# A nanobody against a Pseudomonadota peptidase

The nanobody covers a patch of strands on its target, a peptidase from Pseudomonadota. The patch is rich in leucine and valine, and it is bordered by an acidic loop, a serine-bearing loop and a couple of arginines.

Target sequence: MSACAGSEPFALQVIGNSMMPEFPDGCIVIIEPDGVIKDGSYVVADTDEEVLLRRARTDGNKWWLEALEPGHPDIPSPGPTSMRGLVIQRAGRRRKDRKYYL

Starting nanobody: QVQLQESGGGLVQAGGSLRLSCAASERIENMLSVGWFRQAPGREREFLAQIYINFGRTYYAESVKDRTTISRDNAKNTVYLEMNNLNADDTGIYFCAASVLVGDRKRGDMDYWGQGTQVTVSS

Predicted structure:
């Protein structure tokens, strides 16, 4: 039986600089709650204290979350089951600011 | 702008239960999360519970997790807080709040706040 766990894609606005230059402060990202997460995916992930926008990484055995801007420690992750959504698009008013992610 | 309106407050007997509603002016599916907080006189606002609307994930403050449930009804654009076994320490103003931003922030960083509803627990 198919679980209706997934929602439609939805938009969130980014705050802060931890994902510069790829996701500048104020940009809009489109999140797929049921997306397939792989090495290099940009994800919304929760931790004990916060919900973060990060790049998911794996070496095949372990997963971790990394910021794109220096000065943010990598965060160990149990893997995709702990990640809440896949960034599938960066939206923008100008076509050049738009980007799609696989 | 999102507007949030709490209801369901009032006077409750110790040992009783409360059920608060947070009605949103737009679809809650457009939010990252909705949370409930409370503030007793002379104290800082305290986190109680949070639901991530599109992810189906809930979080509870350790102090209340055994007697508290947060839930949602997407069709009504409403999030609920139920709390059982109330005592005098539960007296305060209860606020719902919504988060629509992701990034450099903490769980308690909310973007829109309701006006609050008073809950008073009598002995």
């Amino acid at each position: 039986m198919s679980a209706c766990a997934g929602s439609e894609p939805f938009a969130l606005q980014v705050i802060g600089n931890s994902m510069m230059p790829e996701f500048p402060d104020g940009c809009i990202v489109i999140i797929e709650p049921d997306g397939v997460i792989k090495d290099g995916s940009y994800v919304v992930a929760d931790t004990d204290e916060e919900v973060l926008l990060r790049r998911a990484r794996t070496d095949g055995n372990k997963w971790w979350l990394e910021a794109l801007e220096p000065g943010h420690p990598d965060i160990p992750s149990p893997g995709p089951t702990s990640m809440r959504g896949l960034v599938i698009q960066r939206a923008g008013r100008r076509r050049k600011d738009r980007k799609y992610y696989l | 702008q999102v507007q949030l309106q709490e209801s369901g407050g009032g006077l409750v007997q110790a040992g009783g239960s409360l059920r608060l509603s947070c009605a949103a002016s737009e679809r809650i599916e457009n939010m990252l999360s909705v949370g409930w907080f409370r503030q007793a006189p002379g104290r800082e606002r305290e986190f109680l519970a949070q639901i991530y609307i599109n992810f189906g994930r809930t979080y509870y403050a350790e102090s209340v997790k055994d007697r508290t449930t947060i839930s949602r009804d997407n069709a009504k654009n409403t999030v609920y807080l139920e709390m059982n076994n109330l005592n005098a320490d539960d007296t305060g103003i209860y606020f719902c709040a919504a988060s629509v931003l992701v990034g450099d922030r903490k769980r308690g960083d909310m973007d829109y706040w309701g006006q609050g509803t008073q809950v008073t627990v009598s002995s």

All structures and binding effects described here are computed, not measured. Residues are numbered sequentially along each chain, not by an antibody scheme. Each mutant is built from and compared with the current lead, initially the starting nanobody, whose binding loops are CDR1, CDR2 and CDR3.

## The CDR2 aromatics and the CDR3 backbone

What happens on changing tyrosine 52 to isoleucine, phenylalanine 55 to methionine and arginine 107 to glycine? On the target, the tyrosine touches Val51, the phenylalanine meets Phe10, Ile31, Pro33, Val44 and Arg84, and the arginine hydrogen-bonds to the acidic loop's backbone.

Prediction: Computed binding goes down sharply, and no reliable pose emerges. Losing two aromatic rings and loosening CDR3 could both contribute.

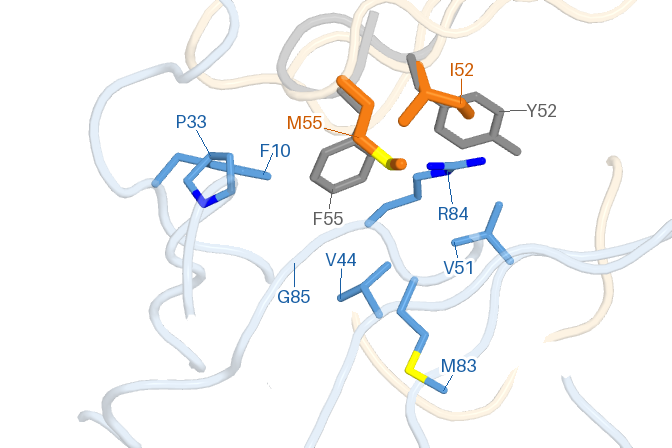
Phenylalanine 55 to methionine and tyrosine 52 to isoleucine, overlaid on the lead's pose, with old side chains gray, new ones orange and target residues, including Phe10 and Val51, blue. The close-ups each come from a single predicted structure, whose polar contacts are dashed; a bond that most other predictions lack is treated as absent in the text.

What about phenylalanine 55 to aspartate alone, replacing the ring that lies among target Phe10, Ile31, Pro33, Val44 and Arg84?

Prediction: This is expected to destabilize the complex greatly. The aspartate forms a salt bridge with target Arg84, which apparently cannot repay the lost nonpolar packing.

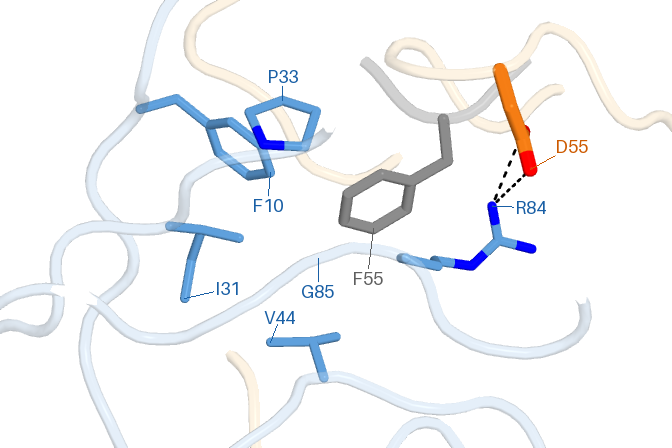
Phenylalanine 55 to aspartate, near target Phe10, Val44 and Arg84.

How does aspartate 104 to threonine fare? The aspartate touches target Gly16 and hydrogen-bonds to Ile15, Asn17 and Ser18, mostly through their backbone.

Prediction: Computed binding goes up, and this mutant becomes the current lead. The threonine hydrogen-bonds to target Ser18 and Arg54 and rests on Leu52. Binder Val102 and Gly103 now reach target Leu53, although binder Lys106 loses its salt bridge to target Glu50. A small, uncharged side chain offering both a hydroxyl and a methyl probably seats CDR3 better along the strand.

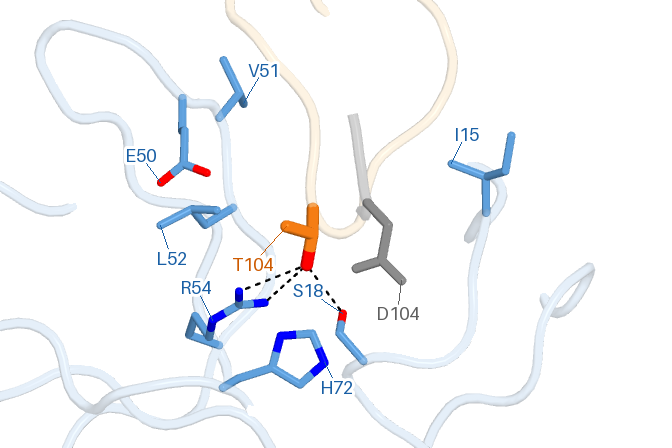
Aspartate 104 to threonine, near target Ser18, Leu52 and Arg54.

What follows from tyrosine 59 to aspartate with glycine 103 to isoleucine? The tyrosine hydrogen-bonds to target Asp46, and the glycine pairs backbones with target Leu53.

Prediction: Computed binding drops steeply, leaving the nanobody's placement uncertain. The new aspartate may repel the acidic target surface, and isoleucine may not fit where glycine approaches the strand.

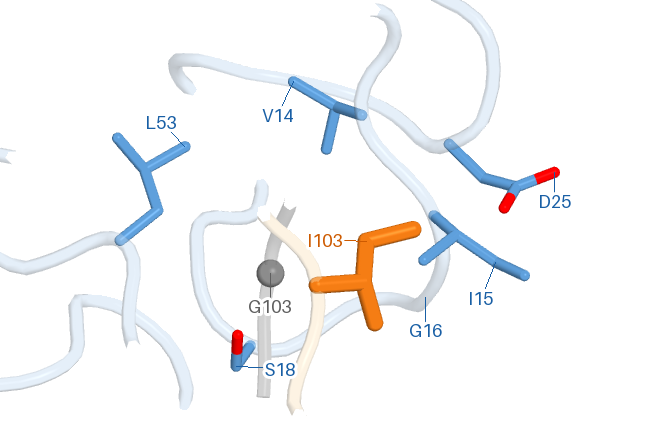
Glycine 103 to isoleucine, overlaid on the lead's pose near target Val14 and Leu53.

What do tyrosine 59 to leucine and valine 102 to leucine do? The tyrosine contacts target Asp46, while the valine occupies a pocket lined by target Leu12, Val14, Val44 and Leu53.

Prediction: The pair is predicted to destabilize the complex strongly. Binder Leu59 finds no lasting partner, and binder Leu102 trades target Val14 for Val51 and Leu52. Binder Phe55 also slips off target Ile31 and Pro33. The tyrosine's lost hydrogen bond or the shifted packing could be responsible.

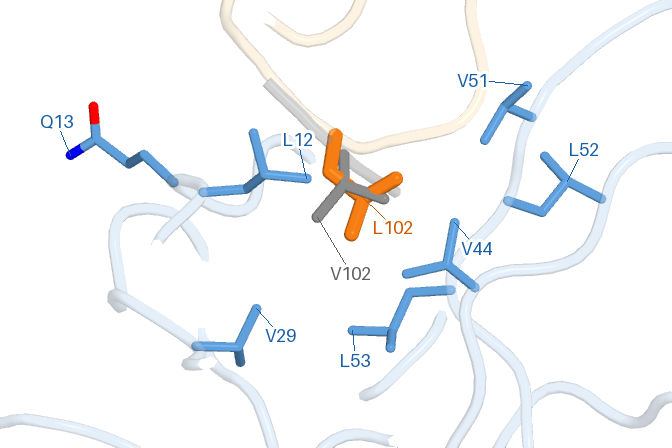
Valine 102 to leucine, near target Leu12, Val44 and Leu53.

What comes of tyrosine 52 to asparagine, leucine 101 to methionine and threonine 104 to serine? On the target, the tyrosine touches Val51, the leucine Gln13 and Ile15, and the threonine Ser18, Leu52 and Arg54.

Prediction: There is a large fall in computed binding, with no dependable pose. Each substitution may give up some nonpolar fit, but their effects cannot be separated.

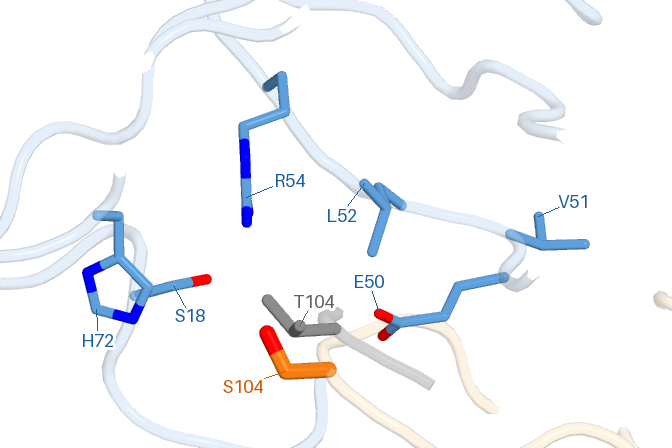
Threonine 104 to serine, near target Ser18, Leu52 and Arg54.

## The strand surface and its acidic border

How does the complex respond to asparagine 54 to histidine, phenylalanine 55 to tryptophan and valine 102 to isoleucine? The asparagine touches target Phe10, the phenylalanine spans a target patch including Phe10, Val44 and Arg84, and the valine sits in the pocket.

Prediction: The substitutions are predicted to stabilize it, and all three pass into the current lead. The histidine stays on target Phe10. The tryptophan lies against target Val44, Val51 and Arg84 and hydrogen-bonds to Asp46. The isoleucine keeps valine's contacts and adds target Val51 and Leu52. A fuller pocket and the indole's hydrogen-bond donor are both plausible contributors.

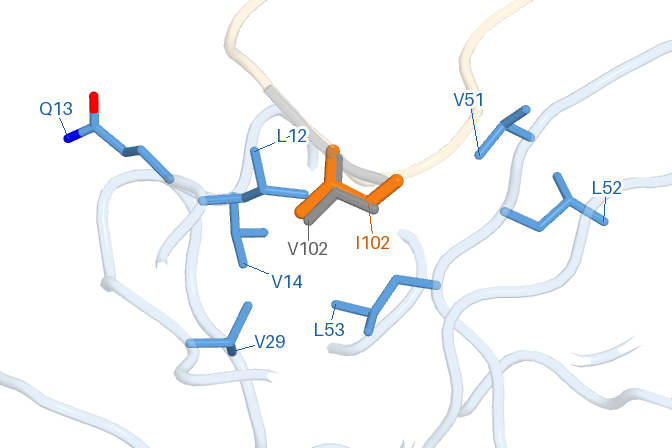
Valine 102 to isoleucine, near target Val14, Val51 and Leu52.

Where do tyrosine 52 to lysine, arginine 57 to threonine and threonine 104 to glutamine take the design? On the target, the tyrosine touches Val51, the arginine now forms salt bridges with Asp46 and Asp48, and the threonine meets Leu52 and Arg54.

Prediction: Computed binding goes far down. All three new residues only graze the target, and binder Trp55 loses its hold on target Asp46. The combined loss of packing and polar partners is the likely cause.

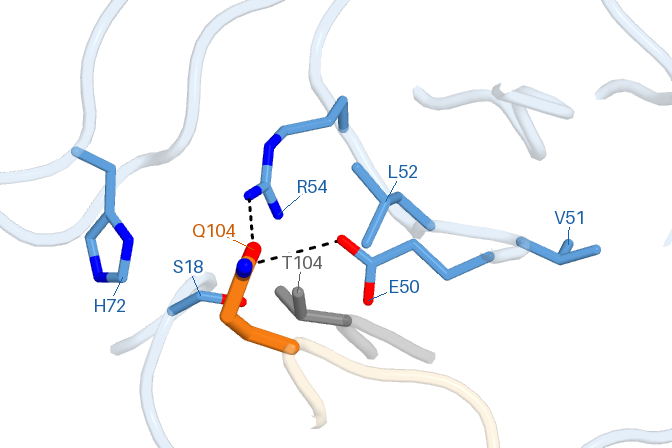
Threonine 104 to glutamine, near target Ser18, Leu52 and Arg54.

What is the effect of asparagine 30 to serine, threonine 104 to serine and arginine 107 to valine? The asparagine brushes target Ala11 and Leu12, and the threonine meets target Leu52 and Arg54. The arginine forms a salt bridge with target Asp46 and contacts Thr47 and Glu49.

Prediction: Computed binding is essentially unchanged, so the current lead stays. Binder Ser30 remains peripheral, Ser104 keeps the bond to target Arg54 without the packing, and the valine pairs backbones with target Glu49. The substitutions may each be mild, or they may offset one another.

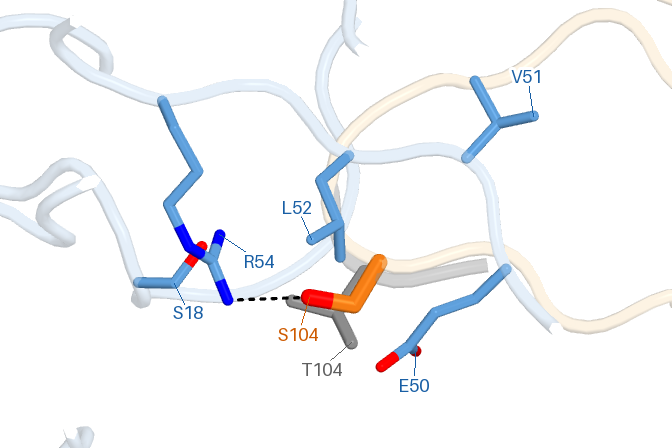
Threonine 104 to serine, beside target Leu52 and Arg54.

What if two earlier substitutions are reversed, histidine 54 to asparagine and tryptophan 55 to phenylalanine? The histidine touches target Phe10, and the tryptophan target Val44, Asp46, Val51 and Arg84.

Prediction: The reversal is expected to destabilize the complex. The phenylalanine returns to its former patch without a hydrogen bond to target Asp46, and binder Leu32 loses target Val51. Because binder Ile102 is retained, the histidine and tryptophan appear to help as a pair, though their separate shares are unknown.

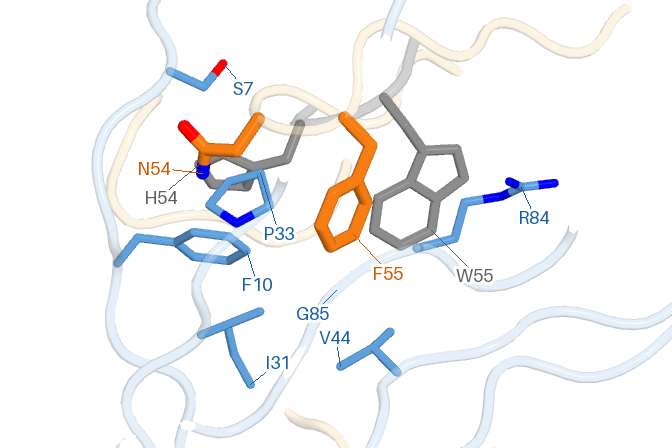
Tryptophan 55 to phenylalanine and histidine 54 to asparagine, near target Phe10, Val44 and Arg84.

How does asparagine 30 to serine do alongside arginine 107 to isoleucine? The asparagine skims target Ala11 and Leu12, and the arginine engages target Asp46, Thr47 and Glu49.

Prediction: Computed binding rises, and both substitutions join the current lead. The isoleucine pairs backbones with target Glu49 and lies against Glu49 and Glu50. Binder Tyr59 gains contact with target Asp48, and binder Thr104 regains its bond to target Ser18. Since the serine makes little contact, packing along the acidic loop is the likelier explanation, but no mutant isolates it.

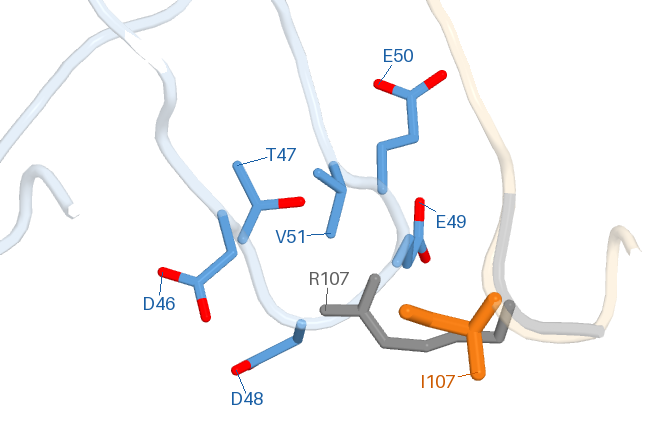
Arginine 107 to isoleucine, near target Asp46, Glu49 and Glu50.

What results from histidine 54 to aspartate with arginine 57 to isoleucine? The histidine rests on target Phe10, and the arginine pairs with target Asp46 and Asp48.

Prediction: Strong destabilization is predicted, and the nanobody has no well-defined position. Removing salt bridges while adding negative charge probably suits this acidic surface poorly.

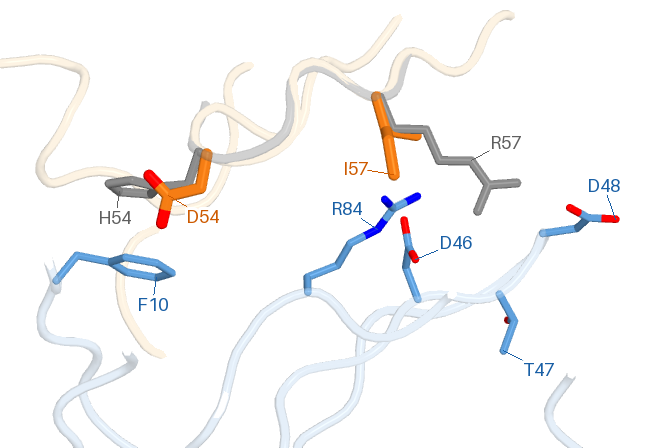
Arginine 57 to isoleucine and histidine 54 to aspartate, overlaid on the lead's pose near target Phe10, Asp46 and Asp48.

## Target Leu12 and the adjoining pocket

What does leucine 32 to threonine do in CDR1, where the leucine leans on target Leu12?

Prediction: Computed binding goes down steeply, and no trustworthy pose remains. Threonine is shorter and more polar, so it probably cannot maintain this hydrophobic contact.

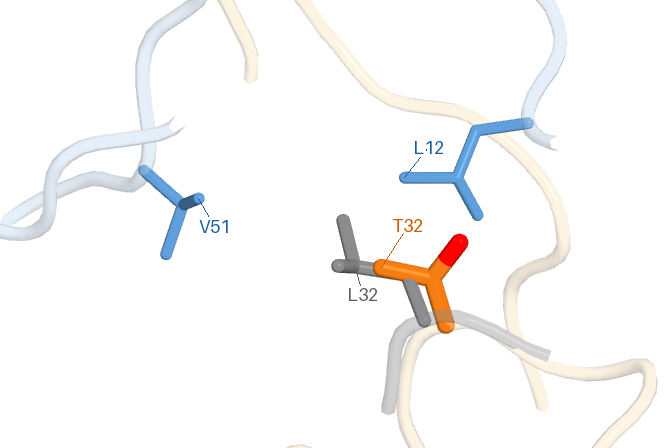
Leucine 32 to threonine, near target Leu12 and Val51.

How is isoleucine 102 to phenylalanine received? The isoleucine nestles among target Leu12, Val14, Val44, Val51, Leu52 and Leu53, pairing backbones with Gln13 and Ile15.

Prediction: The substitution is predicted to destabilize the complex severely, with no clear bound arrangement. Although hydrophobic, the rigid ring is probably too large for the pocket.

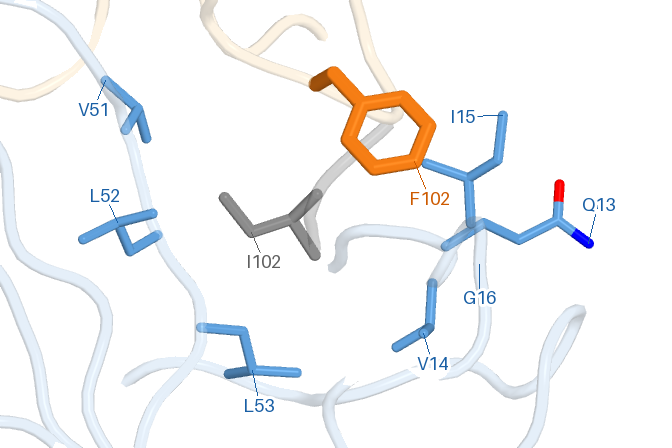
Isoleucine 102 to phenylalanine, overlaid on the lead's pose near target Val14, Val51 and Leu53.

What about isoleucine 102 to glutamine, glycine 103 to alanine and arginine 105 to proline? The isoleucine fills the pocket, while the glycine and arginine pair backbones with target Leu53 and Val51, respectively.

Prediction: Computed binding falls a long way, and the pose is unresolved. Glutamine brings a polar group to a nonpolar site, alanine adds bulk, and proline lacks a backbone hydrogen-bond donor. Any of these could unseat CDR3.

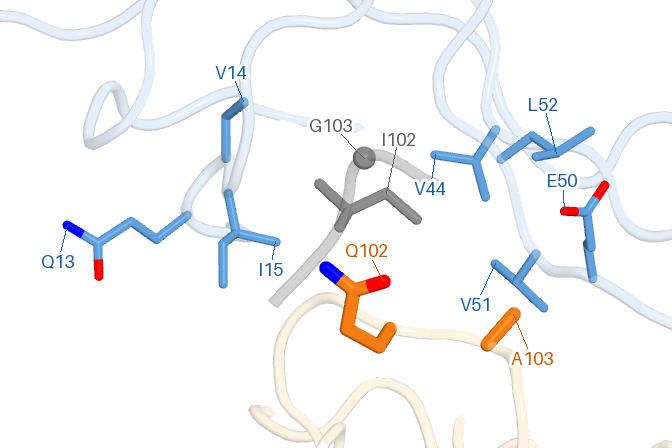
Isoleucine 102 to glutamine and glycine 103 to alanine, overlaid on the lead's pose near target Val14, Val44 and Val51.

What happens with leucine 32 to serine, again at the contact with target Leu12?

Prediction: The complex is expected to be greatly destabilized, and no convincing pose appears. As with threonine, a small polar side chain seems unable to replace leucine's packing.

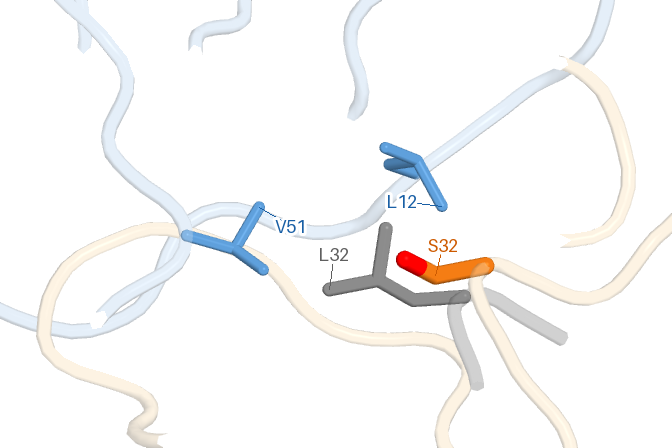
Leucine 32 to serine, near target Leu12 and Val51.

How do histidine 54 to valine, arginine 57 to tyrosine and isoleucine 102 to tyrosine fare together? On the target, the histidine touches Phe10, the arginine Asp46 and Asp48, and the isoleucine the pocket walls.

Prediction: Computed binding drops sharply, and the mutant cannot be placed reliably. Lost salt bridges and a crowded pocket are both possible causes.

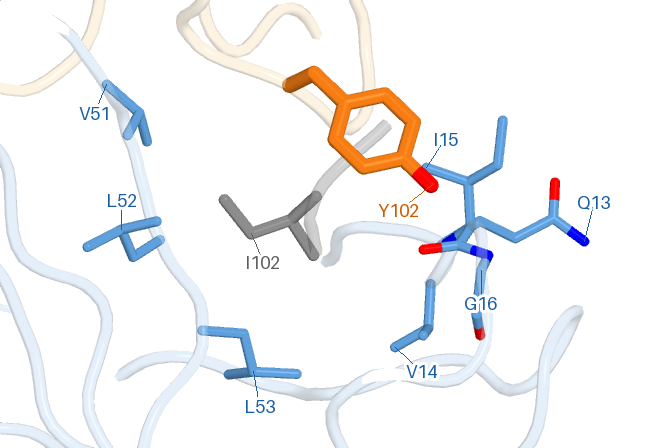
Isoleucine 102 to tyrosine, overlaid on the lead's pose near target Val14, Val51 and Leu53.

And isoleucine 102 to tyrosine alone, among the same pocket residues, including target Val14, Val51 and Leu53?

Prediction: By itself it is predicted to destabilize the complex greatly, again without a settled pose. Together with the phenylalanine result, this suggests that the pocket has no room for an aromatic ring.

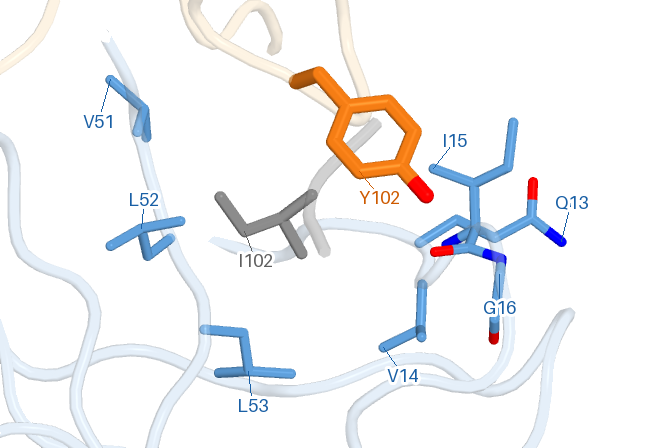
Isoleucine 102 to tyrosine, overlaid on the lead's pose beside target Gln13, Ile15 and Leu53.

## The whole interface

The best design is the lead formed by asparagine 30 to serine and arginine 107 to isoleucine. It also carries His54, Trp55, Ile102 and Thr104, and its computed binding is far above that of the starting nanobody.

Final nanobody: QVQLQESGGGLVQAGGSLRLSCAASERIESMLSVGWFRQAPGREREFLAQIYIHWGRTYYAESVKDRTTISRDNAKNTVYLEMNNLNADDTGIYFCAASVLIGTRKIGDMDYWGQGTQVTVSS

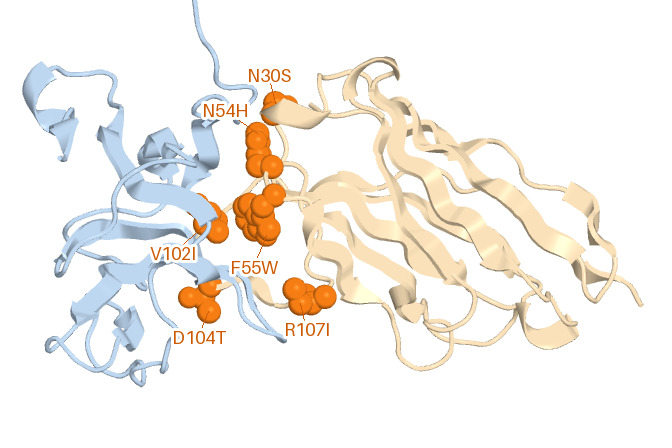
The final complex, with the target pale blue, the binder pale orange and side chains that differ from the start as orange spheres.

The predictions favor a CDR3 that pairs its backbone with target Gln13, Ile15, Glu49, Val51 and Leu53. Along that binder loop, they favor a compact, beta-branched hydrophobic residue at 102, isoleucine in the best design, and a small hydroxyl-bearing residue at 104. Binder Gly103 lies close against the strand and Ile107 packs along the acidic loop, though neither position is tested alone.

Elsewhere on the binder, the favored design keeps Leu32 on target Leu12 and sets His54 and Trp55 over the neighboring surface, with the tryptophan bonding to target Asp46. It also retains Tyr52, Tyr59 and a positive Arg57 facing target Asp46 and Asp48, although the evidence for these three comes from combined substitutions.

The predictions argue most clearly against aromatic rings at binder position 102, small polar residues at 32, and aspartate in place of the ring at 55, even when it gains a salt bridge.